# Designing a minibinder for a winged helix-turn-helix regulator

The target is a winged helix-turn-helix transcriptional regulator from Candidatus Aenigmatarchaeota archaeon.

Target sequence: MVRRLKDNGKKEKIIAVLEKHPEGLTMKEIAKAIGMHRINVSKYIYELIGAGIVKERTIGSAKLCYLKKVKEDG

Starting minibinder: SNEKPSKEDIEDLKEFLEELKERIKKAKSKKERRKILKILNIFKQEVEDDKDYKKQPDIVEMLKKLIKMAQ

Backbone model:
């Protein structure tokens, strides 16, 4: 059994929030949206980055998390 | 802010740190150990900078111990 199924759907909640925000959210914004401590959000975000589901990009002083998109024809 | 980690948040982070400990023990290359060390240093700084998490002595001590193991 992969660990993400045992995380009580927390990764799925993060993915759902990021789907609503294709521009990206900071970990603090994600934490507020799902009611989880920011440090715990960062743990799940790093797991999702490792799985190839989420990307993180630093823009100025902000680190934005967003869903990695399948290549799209525009 | 007013964000206090819940009991579930604390236990979840402890489980994550235990998983990193096992990865350090199983690491076969300096590259893998450095990758784990980078993760640990990120979380150590985040925990020590957080007014609520820095008050969790188990988490703080686990991070210090794991960083020494990964070096």
């Amino acid at each position: 059994m992969v660990r993400r199924l045992k995380d009580n759907g927390k990764k799925e909640k993060i993915i759902a929030v990021l789907e609503k925000h294709p521009e990206g959210l900071t970990m603090k914004e994600i934490a507020k949206a799902i009611g989880m401590h920011r440090i715990n959000v960062s743990k799940y975000i790093y797991e999702l980055i490792g799985a190839g589901i989420v990307k993180e990009r630093t823009i100025g002083s902000a680190k934005l998390c967003y869903l990695k998109k399948v290549k799209e024809d525009g | 802010s007013n964000e206090k980690p819940s009991k579930e948040d604390i236990e979840d982070l402890k489980e994550f740190l235990e998983e990193l400990k096992e990865r350090i023990k199983k690491a076969k290359s300096k590259k893998e150990r450095r990758k784990i060390l980078k993760i640990l240093n990120i979380f150590k700084q985040e925990v020590e900078d957080d007014k609520d998490y820095k008050k969790q002595p188990d988490i703080v001590e686990m991070l210090k111990k794991l960083i020494k193991m990964a070096q």

All structures here are predictions, and every statement about binding is computed from them rather than measured.

## The binder loops facing target H37

The first mutant, P5Y, is predicted to bind far worse than the starting design. Binder P5 lies in the loop before helix 1 and rests against target H37. With tyrosine there, the binder cannot be placed on the target with confidence. Proline is compact and restricts the backbone, so a large aromatic replacement may disturb both the loop and its fit. The starting design remains the template, the best design so far, from which the next mutant is made.

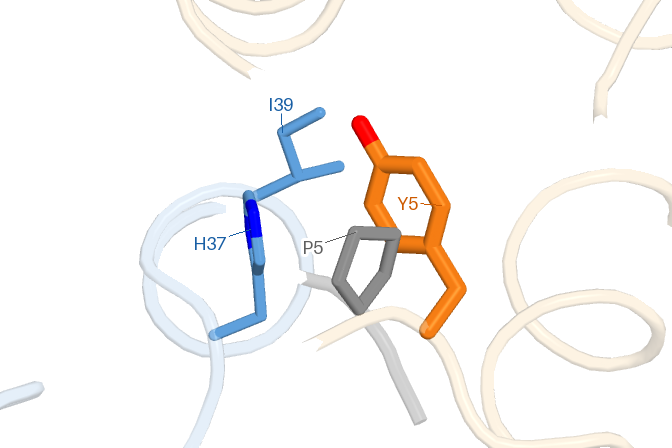
Binder substitution P5Y, with the old side chain in gray, the new one in orange, and target H37 and I39 in blue. Each close-up shows one of several predicted models, with close polar atoms joined by dashes; only those that persist from model to model count as bonds in the text.

Y53W ranks far lower than the template. Binder Y53, in the loop after helix 2, lies against target H37 and I39 and hydrogen-bonds to target N40. The mutant has no reliable bound model. Tryptophan is still aromatic, but it is larger and lacks the hydroxyl, and either difference could spoil the fit.

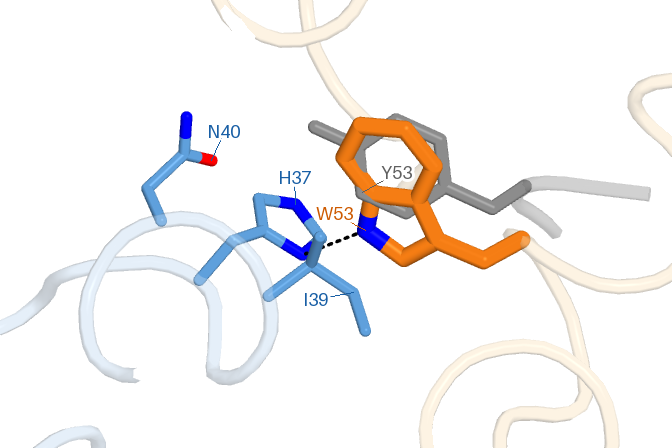
Y53W beside target H37, I39 and N40.

## Early helix 1 and target N40

With D9T, predicted binding is much weaker. Binder D9, in helix 1, sits against target N40 and shares a backbone-mediated hydrogen bond with it. The mutant's position on the target is uncertain. Threonine removes the negative charge and branches close to the backbone, which helices tolerate poorly, so both features are plausible causes.

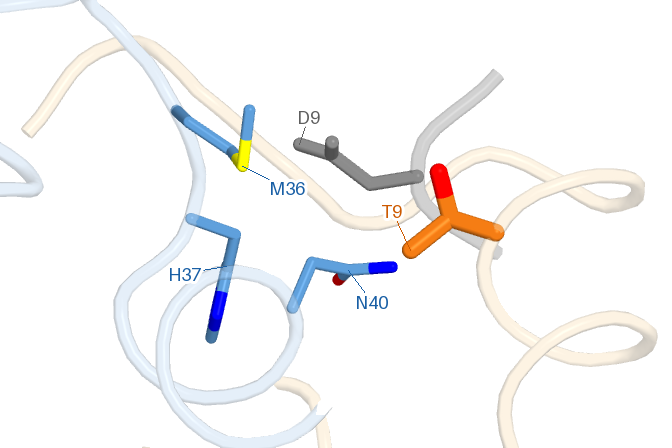
D9T with target M36, H37 and N40.

D9Y also has a far lower predicted affinity. Tyrosine keeps both interactions with target N40 and spreads onto target M36 and H37, while binder F16 gains contact with target E47. These added contacts do not explain the loss. The missing carboxylate may matter, and a larger contact surface evidently does not guarantee a higher rank.

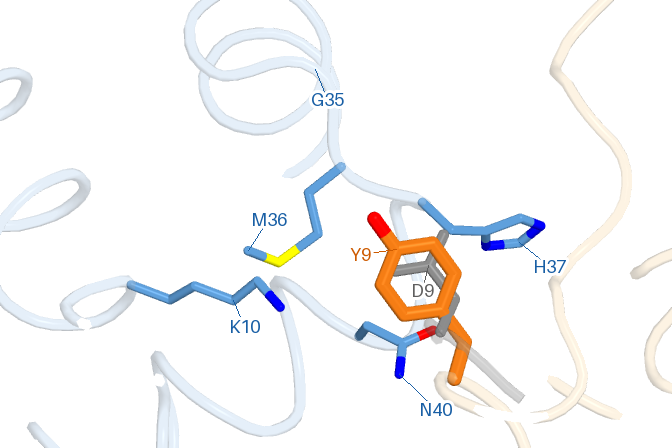
D9Y among target K10, G35, M36, H37 and N40.

D9E is predicted to bind better, and it becomes the template. Glutamate preserves the packing and backbone hydrogen bond with target N40 and adds a hydrogen bond to the backbone of target H37. It carries the same charge as aspartate on a side chain one methylene longer. Taken with threonine and tyrosine, this suggests that the position favors a carboxylate, and that extra reach brings the group to a new partner.

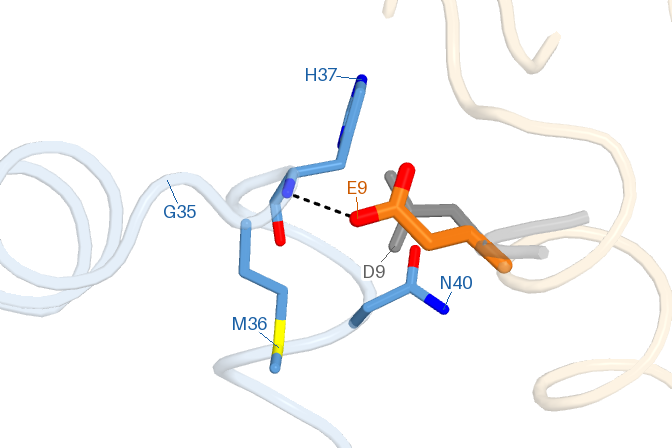
D9E near target G35, M36, H37 and N40.

## Acidic binder residues facing target H37, K43 and K6

D50N greatly reduces predicted binding relative to the new template. Binder D50, in the loop after helix 2, hydrogen-bonds to target H37 and contacts target I39. Asparagine is almost the same size, yet no dependable complex emerges. Since the shape hardly changes, the likely cause is the lost charge or the exchange of a hydrogen-bond acceptor for a donor.

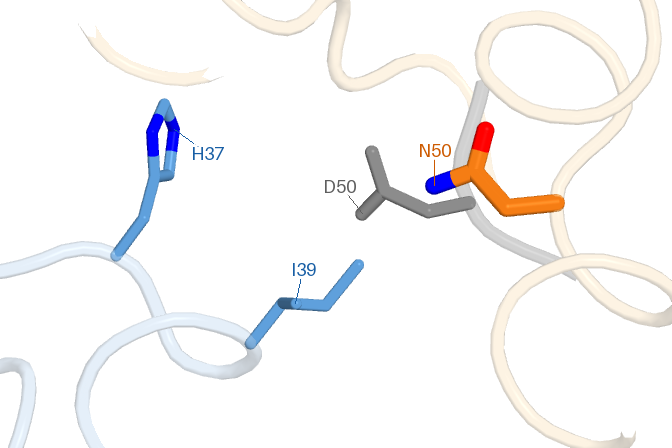
D50N next to target H37 and I39.

The mutant D12S ranks lower. In helix 1 of the template, D12 forms a salt bridge with target K43 and a hydrogen bond with target Y44. Serine hydrogen-bonds to both, and binder F16 picks up a contact with target E47. A neutral hydroxyl thus keeps the same partners, but appears to be an incomplete replacement for the charge pair.

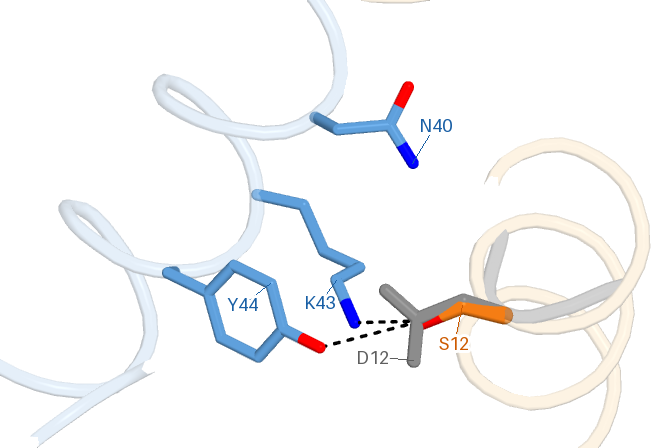
D12S with target N40, K43 and Y44.

For D12L, predicted affinity is far lower. Leucine only grazes target K43 and Y44, and its side chain can form neither the salt bridge nor the hydrogen bond. Binder E9 also loses its bond to the backbone of target H37. The loss is larger than with serine, probably because leucine preserves none of the polar interactions.

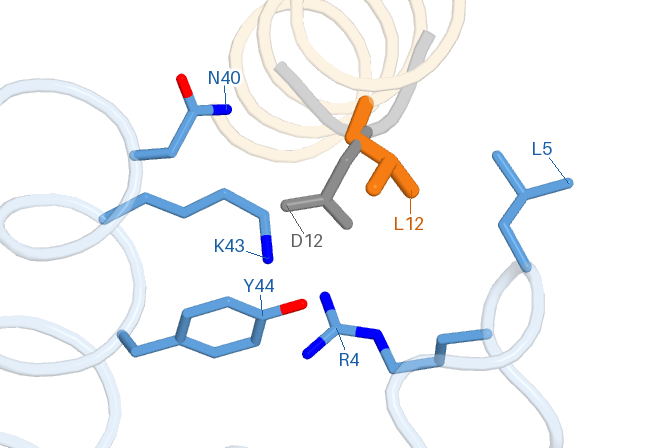
D12L among target R4, L5, N40, K43 and Y44.

E15K leaves predicted binding essentially unchanged. Binder E15, in helix 1, forms a salt bridge with target K6, whereas the new lysine finds no consistent partner. Target K6 belongs to a loop, and an ion pair that is flexible and exposed to water often contributes little, which may be the case here. The template keeps E15.

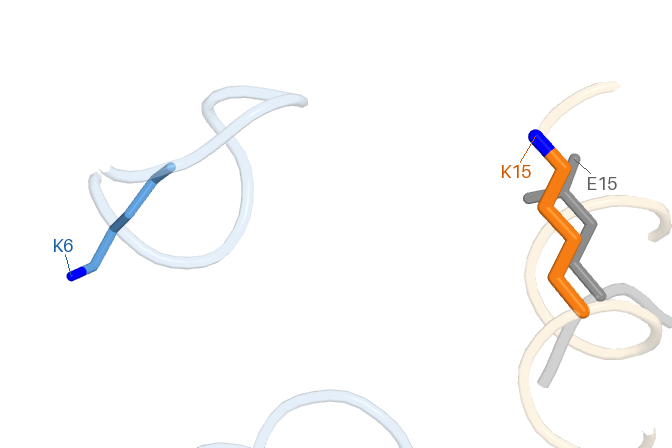
E15K and target K6.

D50H is predicted to bind much worse. The template's aspartate bonds to target H37 and leans on target I39, but the histidine mutant gives no trustworthy arrangement to compare with it. Histidine is bulkier and mostly neutral. Like asparagine, it can form hydrogen bonds but has no negative charge, which strengthens the inference that the carboxylate matters.

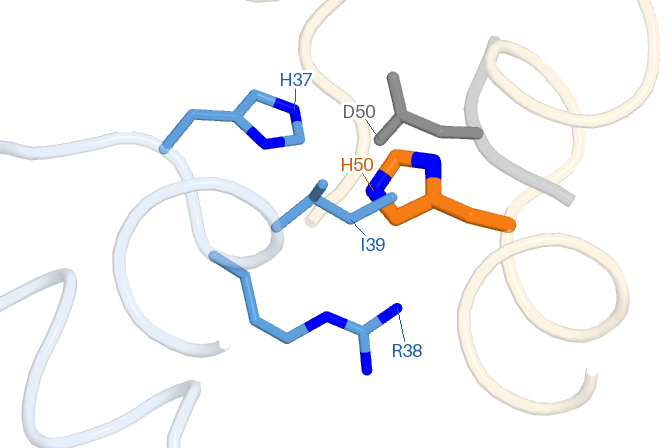
D50H beside target H37, R38 and I39.

## Packing around target I39 and N40

Predicted binding is far weaker for V47K. Binder V47, in helix 2, makes only light contact with target I39, and the mutant's binding mode is unresolved. A long, positively charged side chain may be poorly accommodated next to this nonpolar target residue, or it may disturb the binder's own packing.

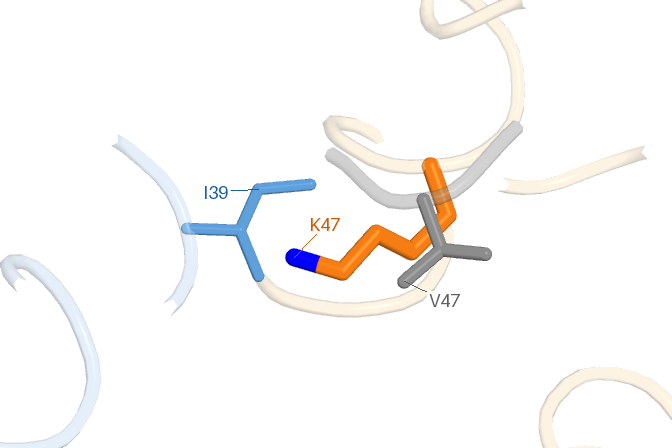
V47K, with the mutant laid onto the template's pose, beside target I39.

L13N likewise ranks far below the template. Binder L13, in helix 1, just brushes target I39 and N40, and with asparagine the complex cannot be modelled reliably. Such slight contacts hardly account for the outcome. Leucine may support the helix and its hydrophobic packing, a role for which the polar asparagine, a poor helix former, is ill suited.

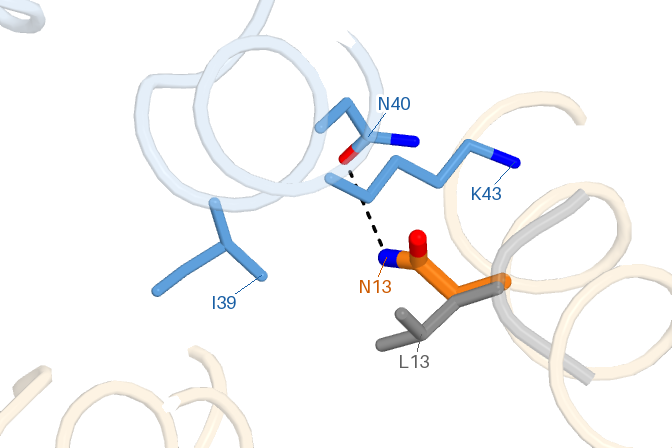
L13N with target I39, N40 and K43.

Y53F has a much lower predicted affinity. Phenylalanine still lies against target H37 and I39, but the hydrogen bond to target N40 is gone. This comparison is especially informative because the substitution removes only the hydroxyl. Together with Y53W, it implies that an aromatic ring is insufficient without a well-placed polar group.

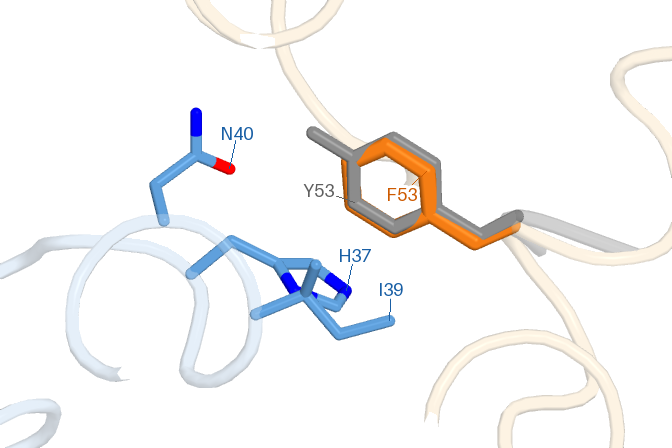
Y53F against target H37, I39 and N40.

## Helix 1 along the target's charged surface

With D12R, predicted binding is sharply reduced. The salt bridge to target K43 and the hydrogen bond to target Y44 give way to glancing contacts with target K6 and K43, both of which share arginine's positive charge. Serine, leucine and arginine all rank below aspartate, consistent with a preference for negative charge opposite target K43.

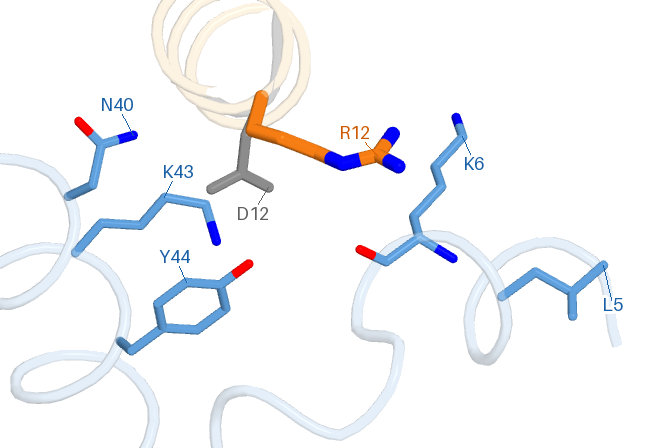
D12R among target L5, K6, N40, K43 and Y44.

E8I is predicted to bind worse. Binder E8, early in helix 1, forms a salt bridge with target K10, while isoleucine makes no lasting contact with the target. A backbone hydrogen bond appears between binder E3 and target H37 but evidently does not compensate. This ion pair may be worth more than the one at binder E15, although isoleucine could also suit the helix less well.

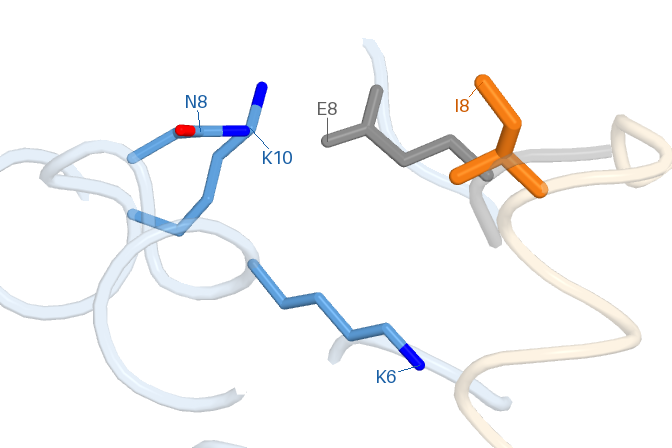
E8I near target K6, N8 and K10.

E19R ranks about level with the template. Binder E19, in helix 1, lies close to the similarly charged target E47. Arginine turns that pairing into a salt bridge, but also brings its positive charge near target K43. The attraction and the new repulsion may cancel, and the substitution is not carried forward.

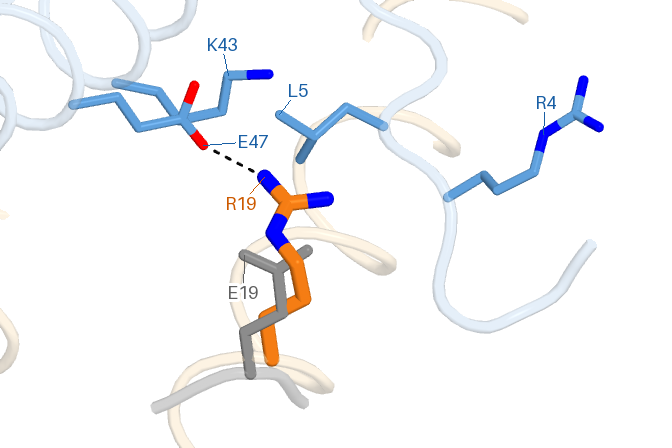
E19R with target R4, L5, K43 and E47.

F16W improves predicted binding and joins D9E in the template. Binder F16, in helix 1, contacts target K43 and Y46. Tryptophan lies against target K43 and E47 and hydrogen-bonds to the latter, a role open to its indole NH but not to a phenyl ring.

The neighbors adjust too. Binder L13 settles onto target N40 and K43, binder R23 forms a salt bridge with target E47, and binder E19 no longer sits close to that acid. In exchange, binder F43 loses contact with target S42, and binder E46 loses a salt bridge with target R38. The gain may reflect this rearrangement as well as the new hydrogen bond.

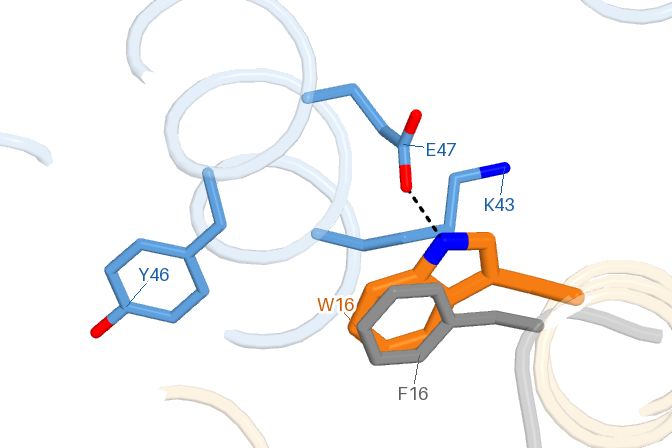
F16W beside target K43, Y46 and E47.

With L13I, predicted affinity is about the same as that of the updated template. Isoleucine contacts target N40 and K43 just as leucine does. Elsewhere, target E47 loses its salt bridge with binder R23 and is again close to binder E19, with little net effect. The contrast with L13N suggests that hydrophobic character matters more here than exact branching. The template retains L13.

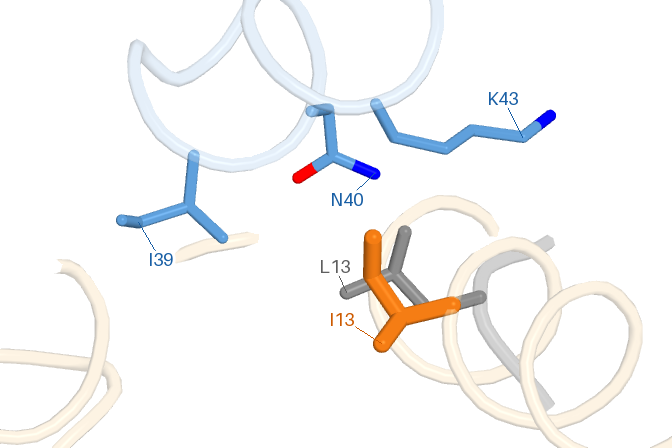
L13I with target I39, N40 and K43.

## The interface as a whole

The best design carries D9E and F16W and is predicted to bind far better than the starting minibinder, with a confidently modelled interface.

Final sequence: SNEKPSKEEIEDLKEWLEELKERIKKAKSKKERRKILKILNIFKQEVEDDKDYKKQPDIVEMLKKLIKMAQ

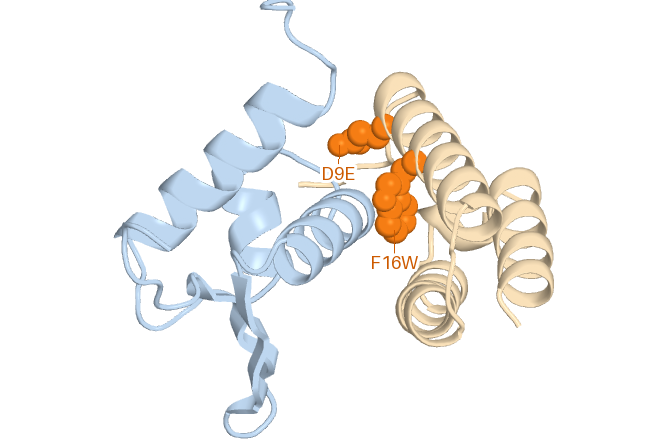
The final complex, with the target in pale blue, the binder in pale orange, and the side chains introduced by D9E and F16W as orange spheres.

The predictions favor a binder that covers target H37 and the helical surface from target I39 to E47, combining packing with well-placed polar groups. In binder helix 1, they favor glutamate at position 9 to reach the backbone of target H37, aspartate at 12 to pair with target K43, and leucine or isoleucine at 13. Tryptophan is preferred at 16, where it covers target K43 and bonds to target E47. Glutamate is worth keeping at binder position 8, whereas positions 15 and 19 tolerate the charge reversals tried.

From helix 2, binder F43 rests on target I39, K43 and Y46, binder I39 contacts target Y46, and binder E46 hydrogen-bonds to target S42 and Y46, although no mutant tests these positions. In the following loop, the predictions favor aspartate at 50, against target I39, and tyrosine at 53, whose hydroxyl reaches target N40. In the final model, this loop's hydrogen bond to target H37 comes from the untested binder D52 rather than D50.

The predictions argue against giving up the acids at binder positions 8, 9, 12 and 50, placing asparagine at 13 or lysine at 47, and exchanging P5 for a bulky tyrosine. At position 53 they disfavor even the close aromatic relatives, phenylalanine and tryptophan.